Student: The target is an AfsR/SARP family transcriptional regulator from Streptomyces: MAQTALDIVRNSGPLYADPSLIGQLDRGDLLPEWDDNWVVLEREWLRRLRLQALDTLAERLARHNMPALAVEAALASIRIEPLRENPHRAAVSAHLAEGNMIEALKHYEAFRHLLRTELGAAPSPWFTRTLPLKRR

The starting design is an 86-residue minibinder: DDEEEEIQAAMRRIMSLIREIVDVFSDSDDEDVQILGIVLAPIQAVRMTELVETSKSAKELLKPLRPLEELLKPLLKAFKAASDDD

The predicted pose of the binder on its target:
Amino acid sequence: MAQTALDIVRNSGPLYADPSLIGQLDRGDLLPEWDDNWVVLEREWLRRLRLQALDTLAERLARHNMPALAVEAALASIRIEPLRENPHRAAVSAHLAEGNMIEALKHYEAFRHLLRTELGAAPSPWFTRTLPLKRR
Amino acid sequence: DDEEEEIQAAMRRIMSLIREIVDVFSDSDDEDVQILGIVLAPIQAVRMTELVETSKSAKELLKPLRPLEELLKPLLKAFKAASDDD
């Protein structure tokens, strides 16, 4: 019985490939018009969970050779919190897997600009190691 | 007042079940299992929100919350059994 549940998860390539899954993770907050303290706390917990799920899904889709869906999952994560680096790494990797070097570079440069503008910071060295970038 | 308290209690029980499902799957060494738990939680939150939006009164809202709660209990039990077979 337990092996059957694990087999379903491991053999659920269609589950990871289902584009509606990304949309469901992006659909909504818990009870958005409620002000009860317990709802506010649960809503924040679920928001963190949605971000974690989208980041992980993007990485998993790229590893399963589905880079177009990986980009979609990464972009959904970015829409929720645009300054977190992980989904930008996933988007760049997925663009590279599609052979879209120009899109990968455009994405990196947009993220670099956003991060500098909002936080005065630079992206991690992962991008410099991954992309053919001019230093500065 | 009493109906509102019953609704809040039912919703809290549902969220407690969802958290437990996530906790069980997050403790797994298998990334696929971890992702499945994380994906189920926001989907159930959407269902709860939809139940509130489609209900016309507190009494009407309480009726559909019980089936949602009863759906999640056996899911949690099944997920715990799968997790314990590490």

What does the site look like?

Tutor: It is mostly helical. The binder's first helix lies against target Trp34, Trp38 and Trp45. Its second crosses a leucine-rich surface bordered by target Arg27, Arg50 and Arg60, and its third reaches the target's N-terminus. Every structure and binding effect we discuss is computed, not measured.

Student: Binder Ile7, in the first helix, grazes target Trp34. Does I7L weaken the interaction?

Tutor: Yes, it is predicted to. Leucine rests more fully on Trp34, but binder Asp32 loses its salt bridge to target Arg60, so changes elsewhere may outweigh the local gain.

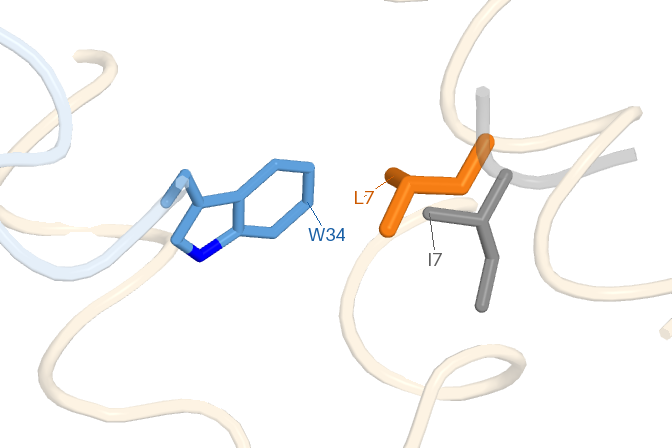
I7L beside target Trp34, with the old side chain gray, the new one orange and target residues blue. Dashes in these pictures mark polar contacts in a single prediction; a bond that most other predictions lack is treated as absent in the text.

Student: Binder Ala81, in the third helix, brushes target Ala2. Does A81Q make this a better binder?

Tutor: No, it is predicted to be much the same. Glutamine also only skims Ala2, so its length apparently adds little.

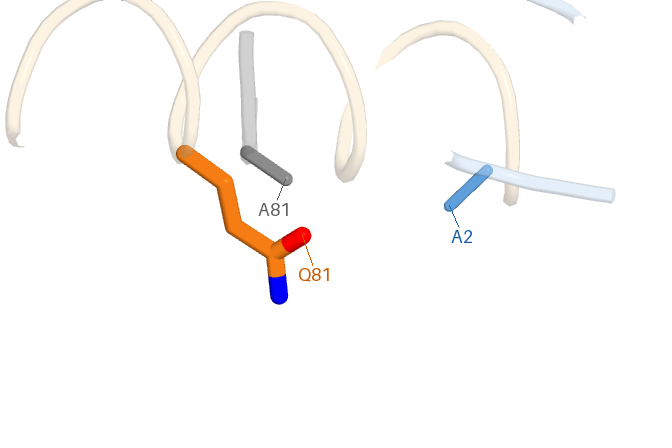
A81Q beside target Ala2.

Student: Binder Met11, in the first helix, nestles against target Leu31, Trp34 and Trp38. Would M11W help or hurt?

Tutor: Hurt, and badly, in the prediction. The mutant cannot be placed on the target with confidence, so its contacts are unknown. A rigid indole probably cannot fit where flexible methionine does.

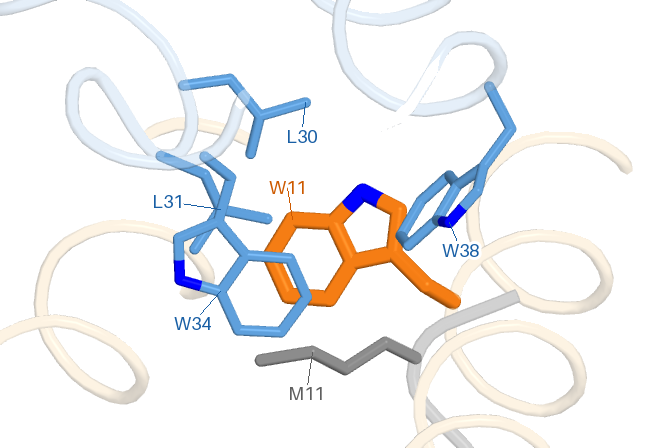
M11W among target Leu30, Leu31, Trp34 and Trp38.

Student: One turn along, binder Met15 touches target Leu30, Glu42 and Leu46. Is complex formation favoured or disfavoured by M15I?

Tutor: Neither, as modelled. Isoleucine keeps only Glu42 of those three, but the second helix gains contacts that may compensate.

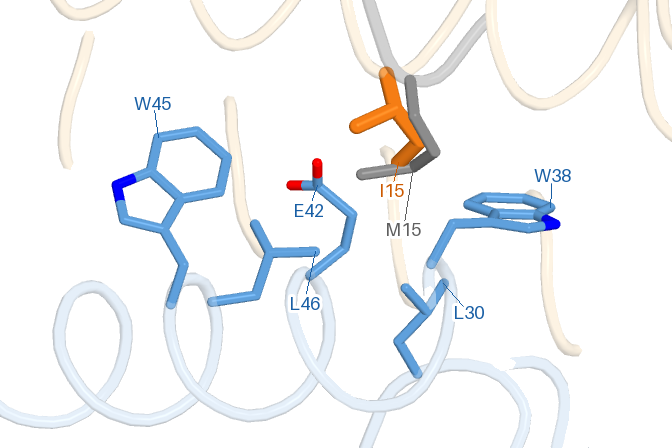
M15I among target Leu30, Glu42 and Leu46.

Student: Binder Leu36, in the second helix, sits against target Val9. Is L36F worth it?

Tutor: Not for binding; no real change is expected. Phenylalanine keeps Val9 and reaches target Leu15, yet the added contact brings no clear benefit.

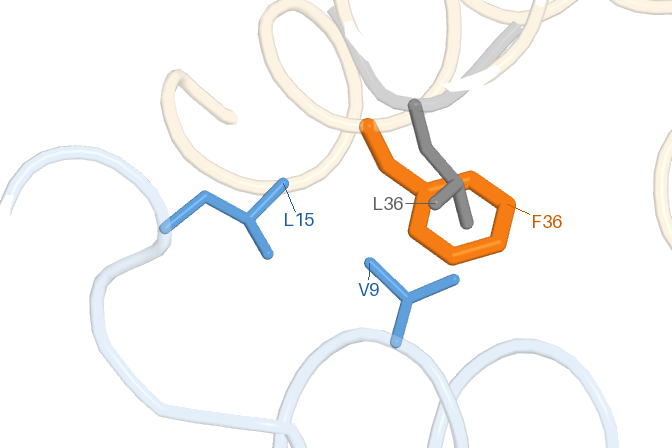
L36F beside target Val9 and Leu15.

Student: Binder Pro42, within the second helix, meets target Leu25, Leu49 and Arg50. Is P42V enhancing, neutral or detrimental for affinity?

Tutor: Enhancing, by prediction, so this mutant becomes the working design. Valine keeps only Arg50, but binder Asp32, Ile35 and Val39 gain target Leu15, Leu57 and Leu25, respectively. Proline lacks the amide hydrogen that helices use for hydrogen bonding, so replacing it may let this helix settle better.

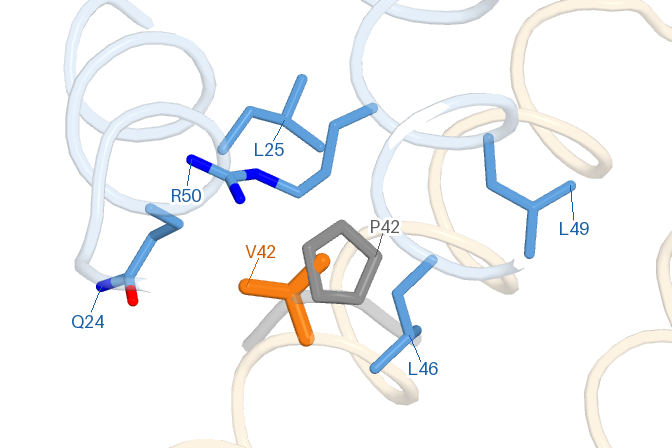
P42V among target Leu25, Leu49 and Arg50.

Student: In that helix, binder Ile38 lies against target Leu49 and Ala53. Does I38L weaken the interaction?

Tutor: Yes, the modelled interaction weakens. Leucine keeps both and adds target Gln52, but binder Asp32 and Val39 lose their new contacts. Moving the side chain's branch point may shift how the helix sits.

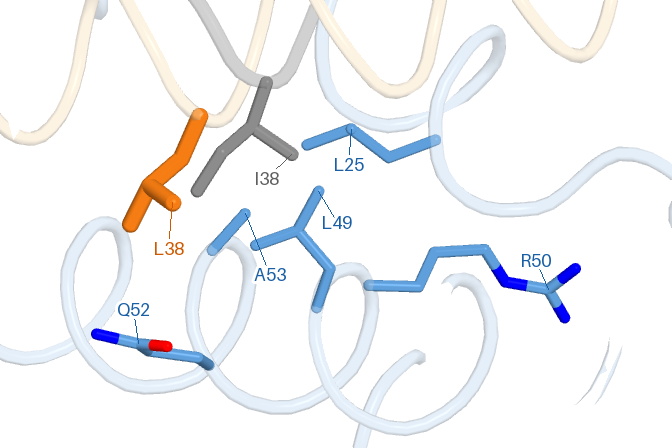
I38L among target Leu49, Gln52 and Ala53.

Student: Binder Arg12, in the first helix, leans on target Trp38. Does R12K make a better binder?

Tutor: No, predicted binding is about the same. Lysine also lies on Trp38, suggesting that either long side chain can cover the ring.

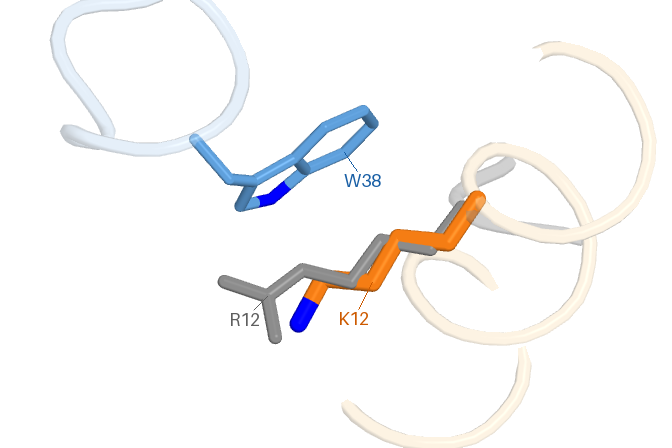
R12K beside target Trp38.

Student: Binder Val46, in the second helix, contacts Arg27 in a target loop. Would V46S help or hurt?

Tutor: Help, according to the prediction, and it joins P42V in the working design. Serine still contacts Arg27, while binder Met15 regains target Leu46. A small polar residue may suit this charged neighbour better, though no steady hydrogen bond appears in this mutant.

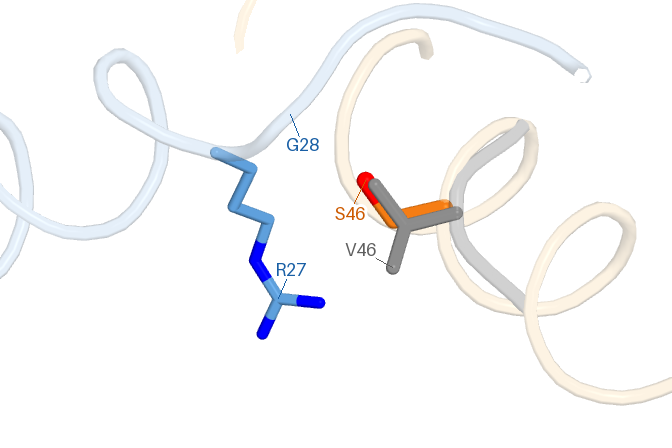
V46S beside target Arg27 and Gly28.

Student: Binder Met15 now touches target Leu30, Glu42, Trp45 and Leu46. Is complex formation favoured or disfavoured by M15Y?

Tutor: Strongly disfavoured, as computed. Tyrosine keeps Leu30 and meets target Trp38, but loses the other three. Since isoleucine is tolerated in the starting design, the likely trouble is fitting a large, hydroxyl-tipped ring here.

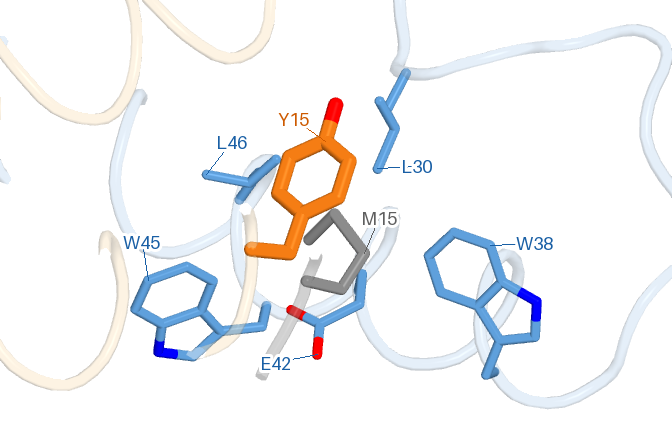
M15Y among target Leu30, Trp38, Glu42, Trp45 and Leu46.

Student: Binder Ala45, in the second helix, lightly touches target Leu30 and Leu46. Is A45D worth making?

Tutor: Probably not; binding is predicted to fall sharply. Aspartate presses against both leucines, and binder Met15 and Ile18 lose target Trp45. Burying a charge among hydrocarbon side chains is probably costly.

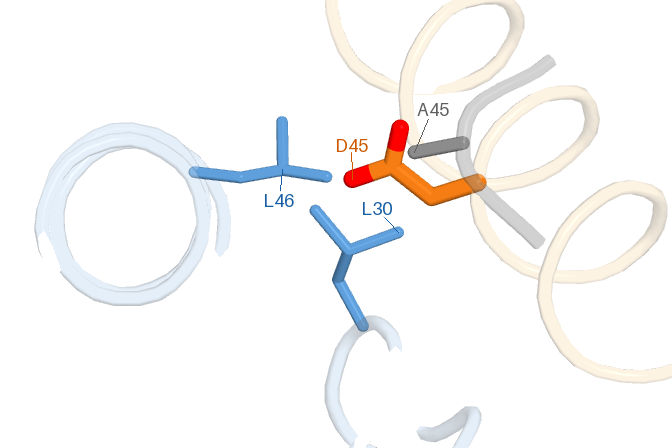
A45D beside target Leu30 and Leu46.

Student: Binder Arg19, in the first helix, forms a salt bridge with target Glu42 and rests on target Trp45. How would you classify R19H?

Tutor: Neutral for predicted affinity. Histidine touches both and hydrogen-bonds to Glu42, which may stand in for the salt bridge.

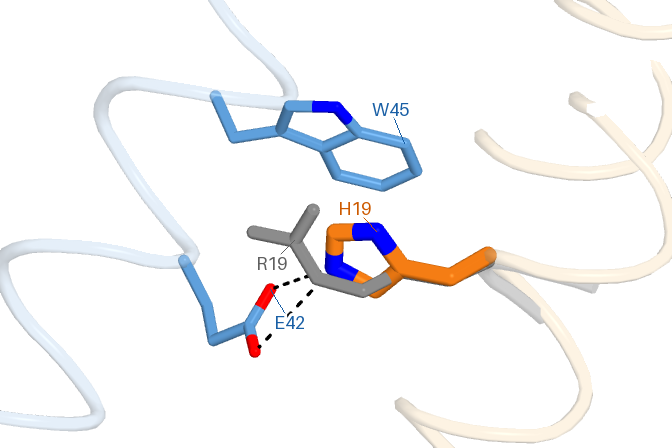
R19H beside target Glu42 and Trp45.

Student: Binder Asp85, at the end of the third helix, has no lasting target contact. Does D85A weaken the interaction?

Tutor: No, the computed interaction is essentially unaffected. Alanine finds no partner either, so that charge seems dispensable.

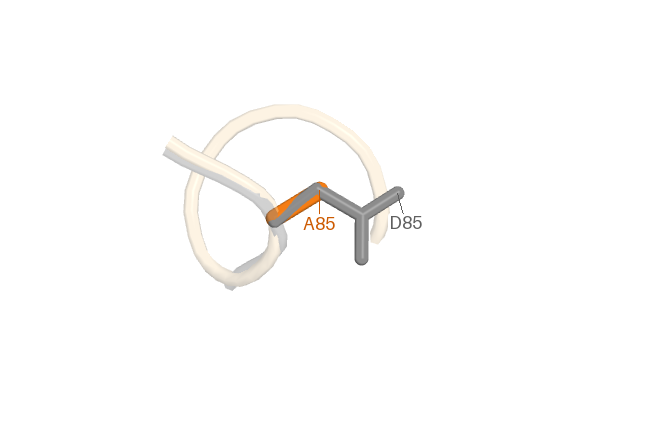
D85A, with no target residue near enough to draw.

Student: Binder Ala78, in the same helix, just reaches target Ala2. Does A78P make a better binder?

Tutor: No, the prediction is little different. Proline makes no consistent target contact. It can disturb a helix, but any disturbance here may be too peripheral to matter.

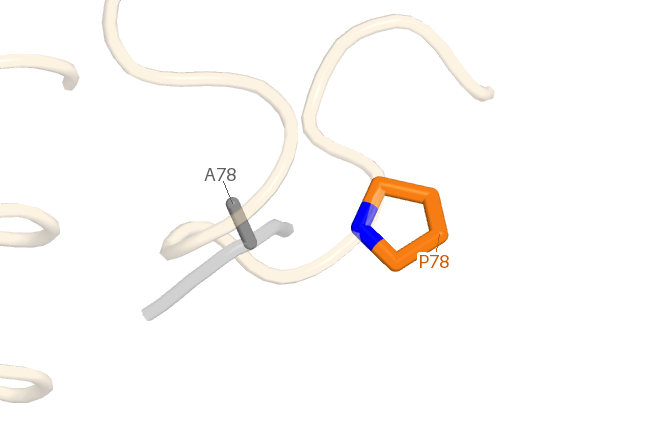
A78P, with the old binder laid onto the new pose and no target residue near enough to draw.

Student: Binder Glu6, early in the first helix, has no regular partner on the target. Would E6A help or hurt?

Tutor: Neither, really, in the prediction. Alanine also stays clear of the target, which probably explains it.

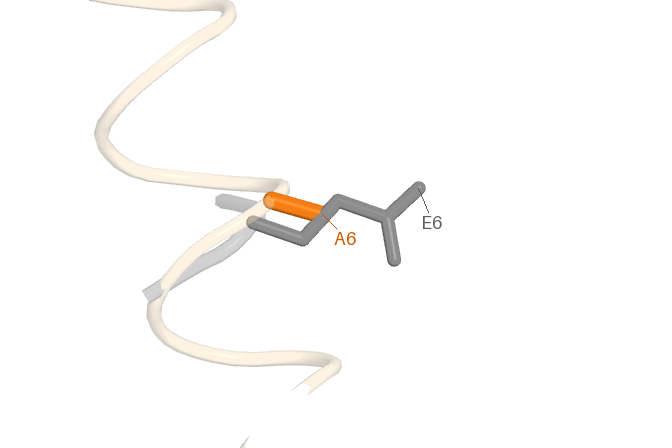
E6A, with no target residue within drawing range.

Student: Binder Glu53, in the second helix, skims target Pro32. Is complex formation favoured or disfavoured by E53A?

Tutor: Neither; formation is expected to be unaffected. Alanine gives up that faint contact, which presumably contributes little.

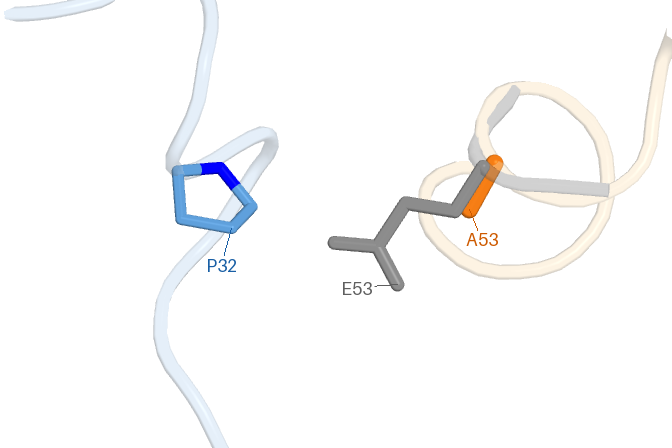
E53A beside target Pro32.

Student: Binder Ala41, midway along that helix, grazes target Leu46. Is A41I worth a try?

Tutor: Probably not; a large drop in binding is predicted. Isoleucine still only grazes Leu46, so the contacts don't explain it. There may be too little room for a branched side chain.

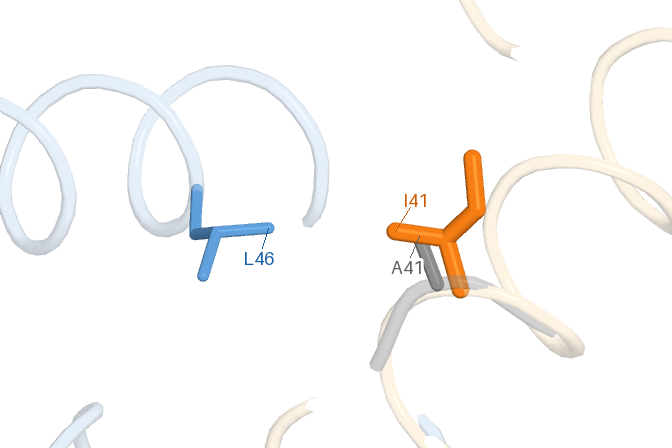
A41I beside target Leu46.

Student: Binder Ile18, in the first helix, sits on target Trp45. Is I18W enhancing, neutral or detrimental?

Tutor: Detrimental to modelled affinity. The new ring hardly meets Trp45, and binder Met15 loses target Leu30 and Leu46. The added bulk probably disrupts the neighbouring packing.

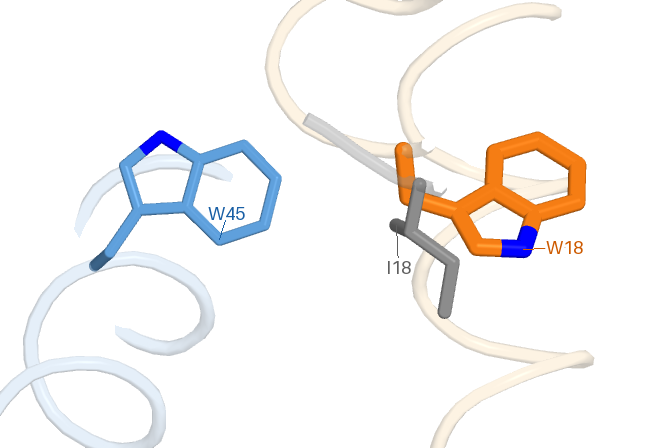
I18W beside target Trp45.

Student: Back to binder Ala78 and its light contact with target Ala2. Does A78F weaken the interaction?

Tutor: No, predicted binding hardly moves. Phenylalanine only brushes target Gln3. As with proline, this suggests a tolerant position at the rim.

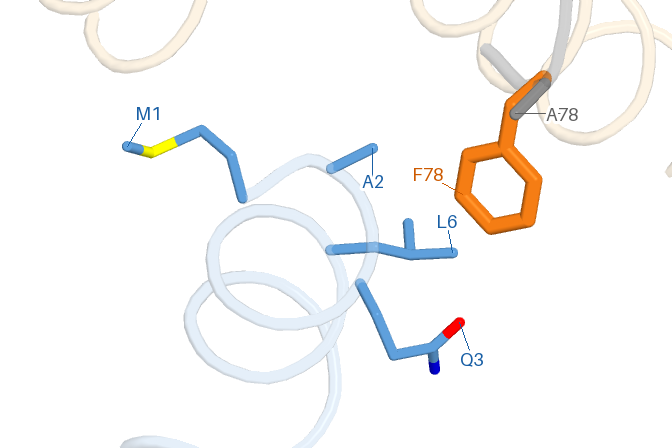
A78F near target Met1, Ala2, Gln3 and Leu6.

Student: Which design comes out best overall?

Tutor: The working design with P42V and V46S, which is predicted to bind far better than the start and has a confidently modelled interface: DDEEEEIQAAMRRIMSLIREIVDVFSDSDDEDVQILGIVLAVIQASRMTELVETSKSAKELLKPLRPLEELLKPLLKAFKAASDDD

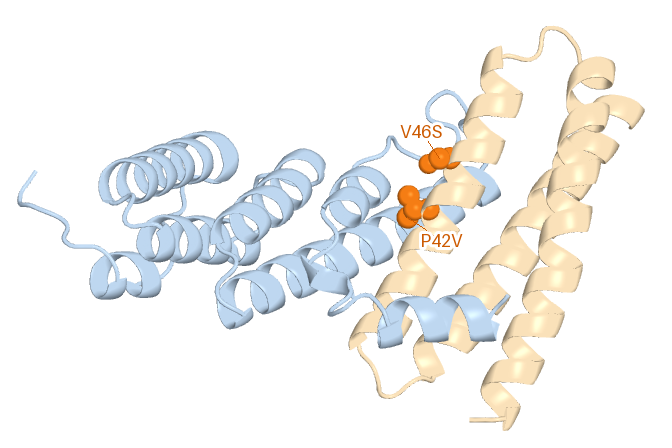
The final complex, with the target pale blue, the binder pale orange and the P42V and V46S side chains as orange spheres.

Student: So what does this target want from a binder?

Tutor: The predictions favour aliphatic side chains against its tryptophans and leucines. In the binder's first helix, Met11, Met15 and Ile18 supply these, and an aromatic substitution at each lowers predicted binding. Binder position 12 accepts arginine or lysine against target Trp38, and position 19 accepts arginine or histidine beside target Glu42.

In the binder's second helix, Ile35, Leu36, Ile38 and Val39 cover a largely hydrophobic surface, while Glu31 and Asp32 pair with target Arg60. The predictions prefer isoleucine to leucine at 38, valine to proline at 42, and serine to valine at 46, next to target Arg27. They also favour keeping binder Ala41 and Ala45, however slight their contacts look: avoid bulk at the first and negative charge at the second. The substitutions at peripheral binder positions 6, 53, 78, 81 and 85 make little predicted difference, so the fit of the first two helices deserves the most care.